The target was a DUF3293 domain-containing protein from Vibrio: MNIDSQLWAAYSDPYFRFSDEYSCDSFAIITAWNPSSHLLPKDENKRKNQQLSQEINHNYSVEVLVGDKTFSWVEESFAVEMSESHAIWLARKFGQNAIYFVEGEMLYLISCLEDNTKLALGDWRIRCR

The starting binder was an antibody Fv: VH: QVQLQESGPGLVKPSETLSLTCTVSGFPLRYKSMHWVRQAPGKGLEWLGVINNRGKPYYNTPFTSRLTISVDTSKNQFSLKLSSVTAADTAVYYCAREDFFTLAHWGQGTLVTVSS VL: EIVLTQSPDFQSVTPKEKVTITCRASQSVELFLHWYQQKPDQSPKLLIKHVSTLMSGIPSRFSGSGSGTDFTLTINSLEAEDAATYYCQQEDNGLITFGQGTKLEIK

Here is the predicted structure of the unmutated complex.
């Protein structure tokens, strides 16, 4: 129903490392790793992200690492040009509890669960490493 | 699945241009950063350069005047040209695909010998 | 430019021993340090990414640790097939640096 409060707090302080330049007015950051926030074996996460990559292969996208400030945890993710509603739908297909969405300068954390919580996190670029 | 294959002449004369092609399959070349790495006999790995997912090349500093990396997405190929070669350019040349800051996929390598 | 310096350059080792290889960066690379294995006449093979994450199919006797500037690759109970050259690697703004390599040989 709702995302666990400790997970939500961790999700609320993300840092990003983009593998290349990315310039887009609005985009999502999504992953297929660890559906429902359950740790999966490395092979399974790789396979799920390969499936996600195929779903977005016609979109303007780049690989991005998402983690905490020191990157003590990391998820391999994609920045993808698509609408917020499409990104939520795609994330739910891959069992994800939440996504990030950027609109202009603003970064949002968006729950993919029934609560539909959307939290503004400020300028996304200050979180890039 | 993902495959990378280097091709080109195995012998190049000094002062001429070394030209190699990497043909890729099993993935769309668009949105992938592709690298060239070489290894002289008995030596370590030497990074030559990258062409990023936007088609922009970046070269290792010693090679900026001699190296050109280019991509042709319609042919699923990217290429290396190294001008004014000497015997010091004799090496096995590898192409590699970057995944999340690592070189997880490598070609088999091709030996290029620079000799008269 | 970030320089990666490995130690030792060469090591002759006995099977079943614990082996430690170090990689030191000239400036912090945080957790973005990776390890490759290269056997004679083969392409390099990614072993460990992001300091400590083993790639699929890599035996659990391999482990990685460290952060910032000091990193370690450990082989707990060396096997004969682990005789190879090992490289650390980092990427900064699209530019890649490899360590000079550490060659392991079986006594």
């Amino acid at each position: 129903m709702n995302i666990d409060s400790q997970l939500w707090a961790a999700y609320s302080d993300p840092y990003f490392r983009f593998s290349d330049e990315y310039s887009c007015d609005s985009f999502a950051i999504i992953t297929a790793w660890n559906p429902s926030s359950h740790l999966l074996p490395k092979d399974e996460n790789k396979r799920k992200n390969q499936q996600l990559s195929q779903e977005i292969n016609h979109n303007y996208s780049v690989e991005v690492l998402v983690g905490d400030k020191t990157f003590s945890w990391v998820e391999e993710s994609f920045a993808v040009e698509m609408s917020e509603s499409h990104a939520i739908w795609l994330a739910r297909k891959f069992g994800q509890n939440a996504i990030y969405f950027v609109e202009g300068e603003m970064l949002y954390l968006i729950s993919c669960l029934e609560d539909n919580t959307k939290l503004a996190l400020g300028d996304w670029r200050i979180r890039c490493r | 699945q993902v495959q990378l294959q280097e091709s080109g002449p195995g012998l190049v004369k000094p002062s001429e241009t070394l030209s190699l092609t990497c043909t890729v399959s099993g993935f769309p070349l668009r949105y992938k950063s592709m690298h060239w790495v070489r290894q002289a006999p008995g030596k370590g790995l030497e990074w030559l350069g990258v062409i990023n997912n936007r088609g922009k090349p970046y070269y290792n500093t010693p090679f900026t005047s001699r190296l050109t990396i280019s991509v042709d997405t319609s042919k699923n190929q990217f290429s290396l040209k190294l001008s004014s070669v000497t015997a010091a350019d004799t090496a096995v040349y590898y192409c590699a695909r970057e995944d999340f800051f690592t070189l997880a996929h490598w070609g088999q390598g091709t030996l290029v010998t620079v000799s008269s | 430019e970030i320089v990666l310096t490995q130690s030792p350059d060469f090591q002759s080792v006995t099977p079943k021993e614990k082996v430690t290889i170090t990689c030191r960066a000239s400036q912090s690379v945080e957790l973005f340090l990776h390890w490759y294995q290269q056997k004679p006449d083969q392409s390099p093979k990614l072993l460990i990414k992001h300091v400590s994450t083993l790639m699929s199919g890599i035996p659990s006797r391999f482990s990685g640790s460290g952060s910032g500037t000091d990193f370690t690759l450990t082989i707990n109970s060396l096997e004969a097939e682990d005789a190879a050259t090992y490289y650390c690697q980092q990427e900064d703004n699209g530019l890649i640096t490899f360590g000079q390599g550490t060659k392991l040989e079986i006594k």

Antibody residues carry the prefix H: or L: for the heavy or light chain, and unprefixed residues belong to the target. Numbering runs sequentially along each chain. All structures and outcomes were computed, and none was checked by experiment.

The site spanned several strands and their neighboring loops. In the starting model, heavy CDR3 lay across the strands, with H:F100 against E63 to L65 and E76 to F78, and H:F101 against R17 to S19 and L65. The other heavy-chain loops reached D20, N59 and Y60. The light chain met R17, L65, F71 and E76, along with the helical residues K42 and D43. Each round altered the template, meaning the best design so far, and was compared with it.

In round 1, H:F100R/L:S56K ranked far worse. H:F100 had rested on two strands and made a backbone hydrogen bond to E63, while L:S56 had hydrogen-bonded to D43. The variant could not be placed reliably on the target. A flexible, charged arginine was probably a poor substitute for a ring lying against V64, L65 and F78, although the two replacements were not separated.

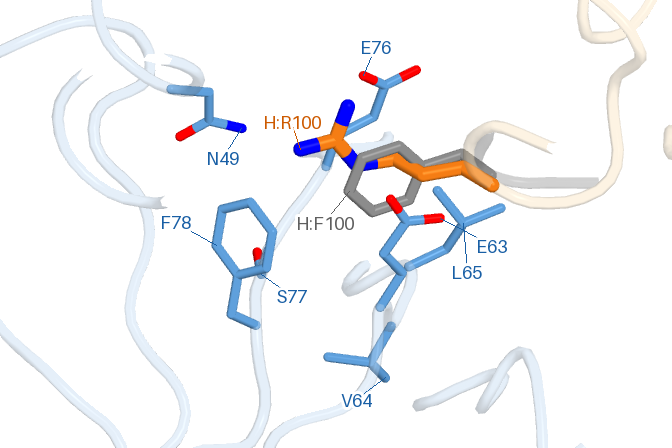
H:F100R is overlaid on the template's pose, with the old side chain gray, the new one orange, and target residues including E63, L65 and F78 blue. Dashes in these pictures mark polar contacts in a single prediction; only those that persist from model to model count as bonds in the text.

Round 2 tried H:S33Y, which was predicted to bind worse. The small CDR1 serine had only grazed D20, and the tyrosine variant gave no dependable binding geometry. There may have been too little room for a bulky ring.

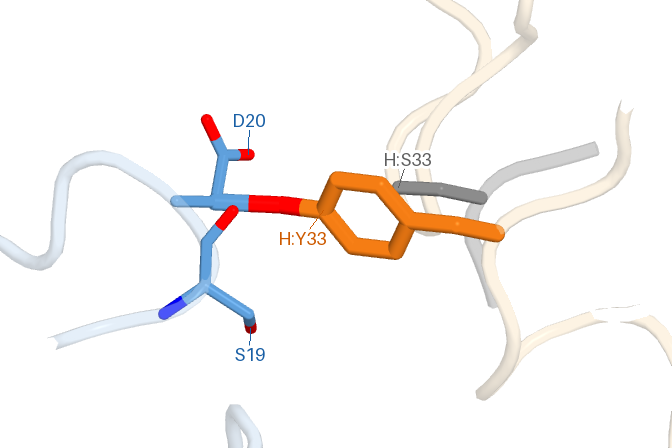
H:S33Y is shown beside S19 and D20.

H:F101Q, in round 3, also ranked worse. The phenylalanine had covered R17, F18, S19 and L65, and with glutamine the antibody's position became uncertain. One possible cost was burying a polar amide without suitable hydrogen-bond partners.

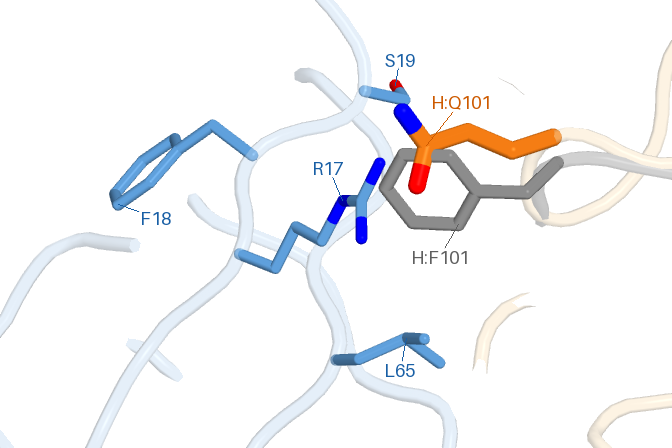
H:F101Q is overlaid on the template's pose near R17, F18, S19 and L65.

Round 4 introduced H:E98R, which ranked better and became the template. The CDR3 glutamate had made only marginal contact with E63, itself an acid. Arginine instead formed a salt bridge with D20, lay against S19 and hydrogen-bonded to its backbone. Elsewhere, L:E30 gained a salt bridge to R17, while H:K32 lost its bridge to E63 and H:N52 let go of D20. A positive charge appeared to suit this acidic neighborhood well enough to outweigh those losses.

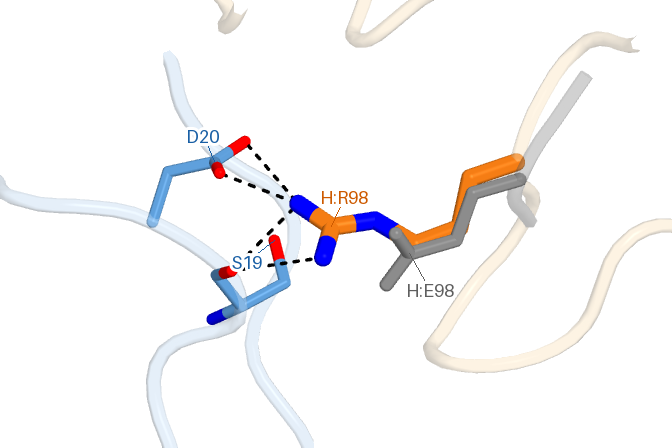
H:E98R is shown with S19 and D20.

Round 5 paired H:R54L/H:F101A and ranked about the same, so the template was kept. Leucine in heavy CDR2 still leaned on Y60 but lacked arginine's hydrogen bond to it. Alanine gave up nearly all of the ring's contacts, merely brushing S19. Meanwhile H:N53 gained a hydrogen bond to the E21 backbone, and R17 switched its salt bridge from L:E30 to L:E91. The ring was thus dispensable in this setting. The earlier glutamine result may have reflected its polarity, or a template that still lacked H:R98.

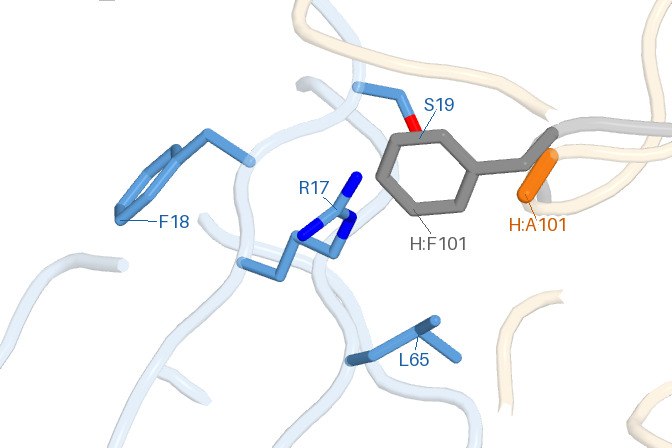
H:F101A is shown among R17, F18, S19 and L65.

In round 6, H:Y31F/L:S56L left the ranking essentially unchanged and was not adopted. Phenylalanine sat against N59 and Y60 as tyrosine had, suggesting that the hydroxyl added little. Leucine made fuller contact with D43 than serine had, while H:R54 lost its hydrogen bond to Y60.

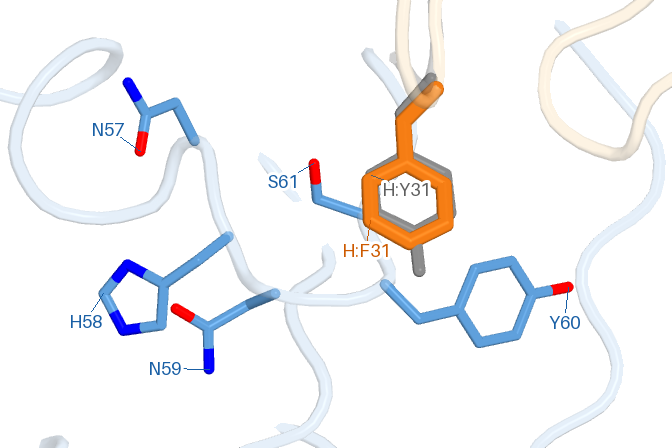
H:Y31F is shown along the target stretch from N57 to S61.

Round 7 made the single replacement H:F100V, and the design was predicted to bind far worse. No trustworthy complex emerged to replace the one in which phenylalanine spanned both strands. Valine is hydrophobic too, but it is short and branches close to the backbone. This position therefore seemed to need the reach and flat face of the ring as well as its nonpolar character.

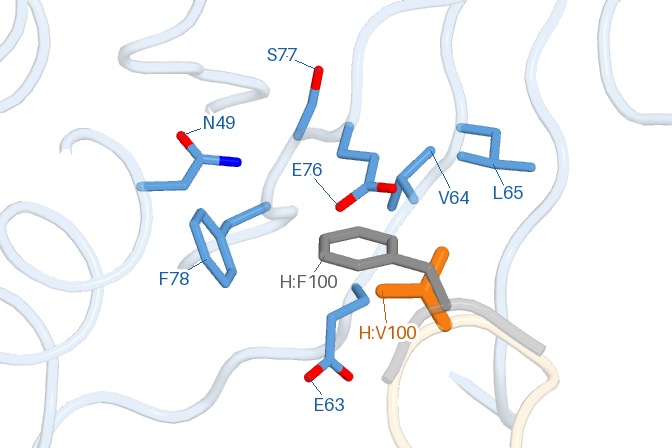
H:F100V is shown with N49, E63 to L65 and E76 to F78.

With L:E91K, round 8 ranked better and supplied the next template. The glutamate in light CDR3 had only skimmed R17 and S19, whereas lysine donated a hydrogen bond to the S19 backbone. H:R98 also gained a hydrogen bond to S19, though H:F100 slipped away from F78. The benefit could have come from the new bonds or from removing a negative charge near the acidic loop carrying D20 and E21.

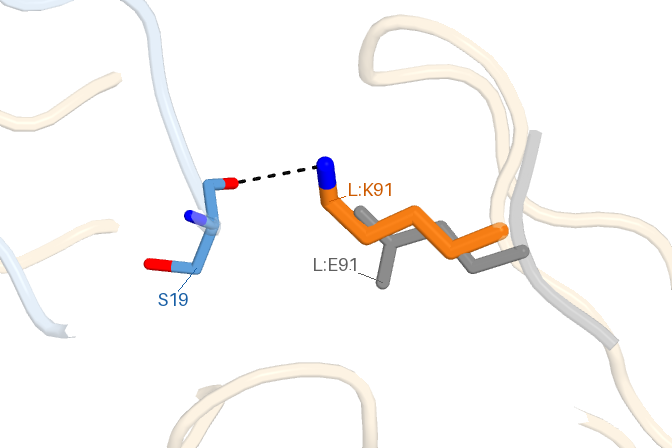
L:E91K is shown next to S19.

Round 9 combined H:Y31L/L:F32I and ranked far worse. In the template, these two CDR1 rings had rested on separate patches, H:Y31 on N59 and Y60, and L:F32 on R17 and L65. With both turned aliphatic, the model found no convincing placement. Broad aromatic contact probably mattered at one or both positions, but the pair could not show which.

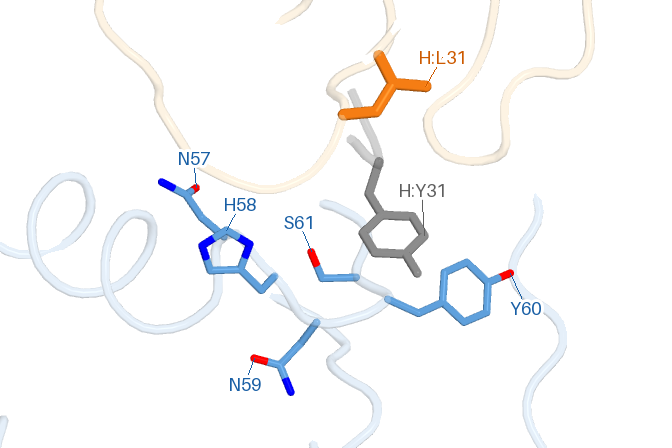
H:Y31L is overlaid on the template's pose beside N57 to S61.

H:K32L/H:F100Q, in round 10, was likewise predicted to bind far worse. The lysine had been in only faint contact with the target's S53 and N57, while the phenylalanine had still lain across the strands. The variant's geometry was too uncertain to read. Given round 7, losing the ring was the likelier cause, though a cost from H:K32L could not be excluded.

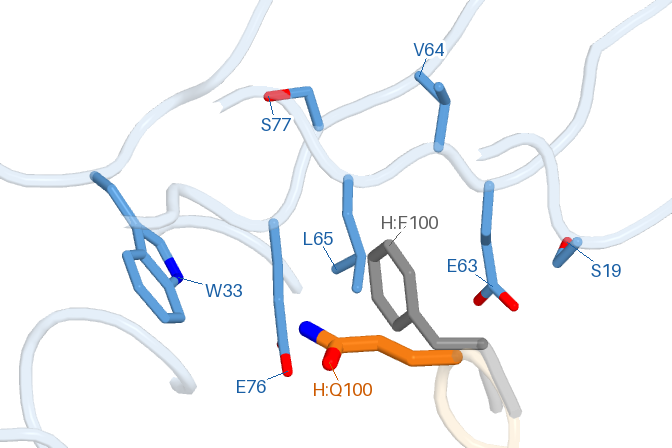
H:F100Q is overlaid on the template's pose near residues including E63, V64, L65, E76 and S77.

Round 11 changed heavy CDR1 with H:P28S/H:R30K, and the result ranked worse. Proline had nestled against N57, which serine hardly reached. Arginine had lightly touched N57 and H58, and lysine kept only the slight contact with H58. Reduced packing or the loss of proline's backbone rigidity might explain the decline, but neither replacement was tested alone.

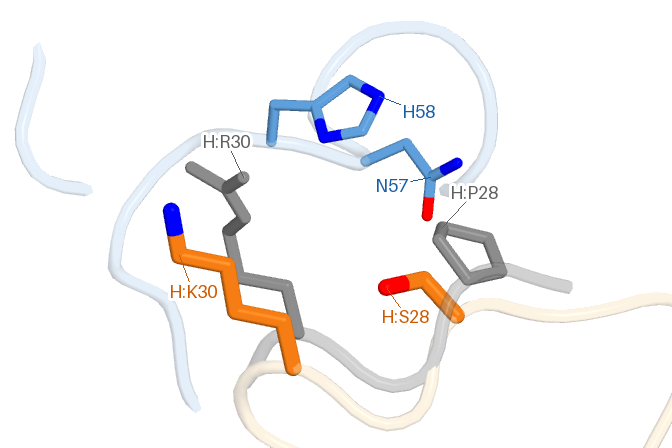
H:P28S/H:R30K is shown with N57 and H58.

In round 12, H:R54L by itself ranked level with the template and was set aside. Both side chains lay against Y60. Leucine apparently offered that ring much the same surface as arginine did, so the charge seemed unnecessary.

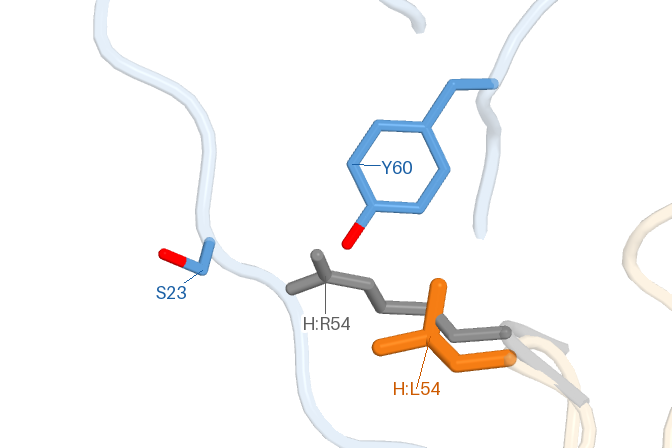
H:R54L is shown near S23 and Y60.

Round 13 brought L:L31I/L:T53S, which was predicted to bind better and was carried forward. In light CDR1, leucine had scarcely reached T70 and F71, while the differently branched isoleucine settled onto the F71 ring. In light CDR2, threonine's packing against K42 gave way to a hydrogen bond from serine. Either conservative change, or both, could have improved the fit.

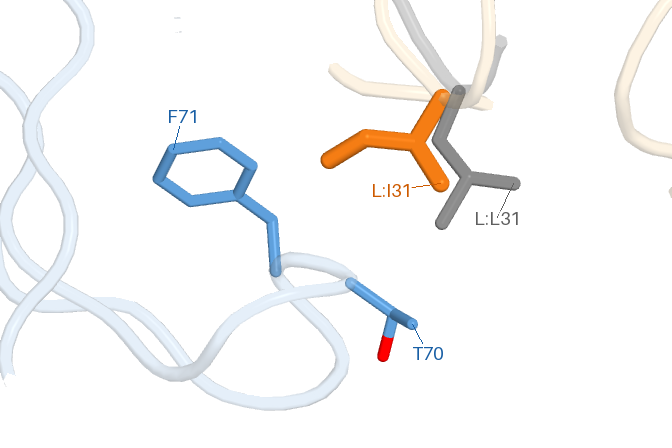
L:L31I is shown beside T70 and F71.

L:K91T made no appreciable difference to the ranking in round 14, and lysine stayed. Threonine lost the hydrogen bond to the S19 backbone and only brushed R17. Since a neutral residue served about as well without that bond, the gain in round 8 probably owed more to removing glutamate than to adding lysine.

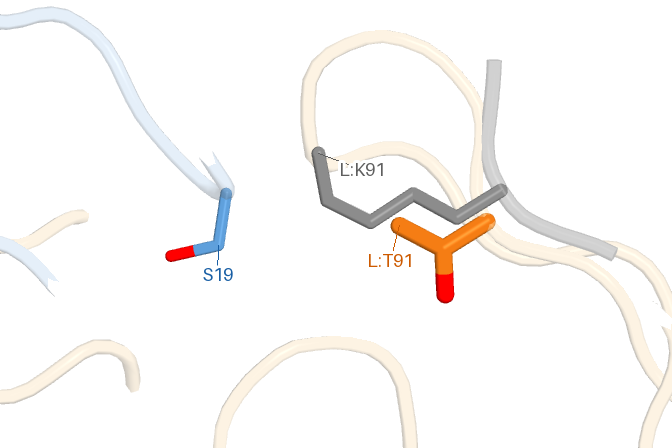
L:K91T is shown with S19.

Round 15 joined H:R54L/L:M55E, which ranked better and became the template. Leucine stayed against Y60 without arginine's hydrogen bond. In light CDR2, methionine had made no lasting target contact, whereas glutamate just reached K46 on the helix. Its neighbor L:S56 lost a hydrogen bond to D43. Because H:R54L had been neutral on an earlier template, L:M55E was the likelier contributor, perhaps through attraction to K46. The contacts alone did not account for the gain.

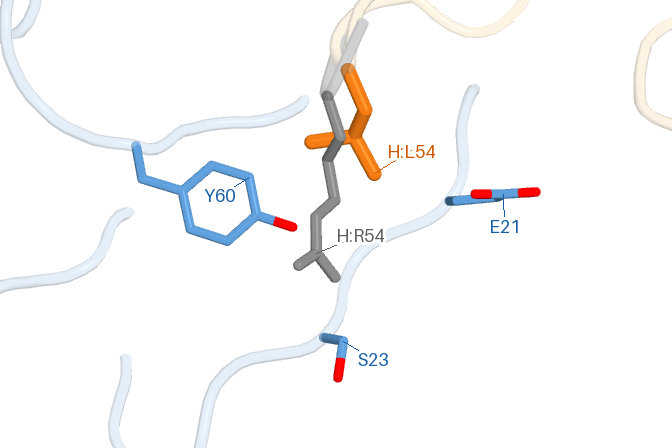
H:R54L is shown with E21, S23 and Y60.

This design was the best overall and ranked far better than the start, with a confidently modeled interface. It carried H:R54L/H:E98R/L:L31I/L:T53S/L:M55E/L:E91K.

Its sequence was: VH: QVQLQESGPGLVKPSETLSLTCTVSGFPLRYKSMHWVRQAPGKGLEWLGVINNLGKPYYNTPFTSRLTISVDTSKNQFSLKLSSVTAADTAVYYCARRDFFTLAHWGQGTLVTVSS VL: EIVLTQSPDFQSVTPKEKVTITCRASQSVEIFLHWYQQKPDQSPKLLIKHVSSLESGIPSRFSGSGSGTDFTLTINSLEAEDAATYYCQQKDNGLITFGQGTKLEIK

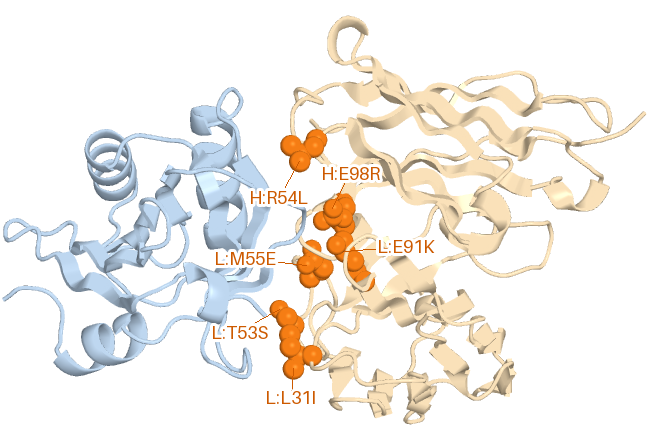
The whole final complex is shown with the target pale blue, the antibody pale orange, and side chains that differ from the start as orange spheres.

Against this target, the predictions favored above all a large, flat aromatic side chain at H:100, lying across the strands that carry L65 and F78. Every variant lacking that phenylalanine ranked far worse. They also supported a ring at H:31 against N59 and Y60, another at L:32 against R17 and L65, and proline at H:28, although that evidence came from paired replacements. H:101 was more forgiving, accepting alanine in one setting but not glutamine in another, and H:54 could meet Y60 with either arginine or leucine.

Around this core, the predictions favored matching the local charge, with arginine at H:98 for D20 and lysine or threonine at L:91 near S19. Isoleucine at L:31 against F71, serine at L:53 near K42 and glutamate at L:55 near K46 each belonged to a pair that ranked better. The choices to avoid were acids at H:98 and L:91, a bulky ring at H:33, removing the H:31 and L:32 rings together, and a small or polar side chain at H:100.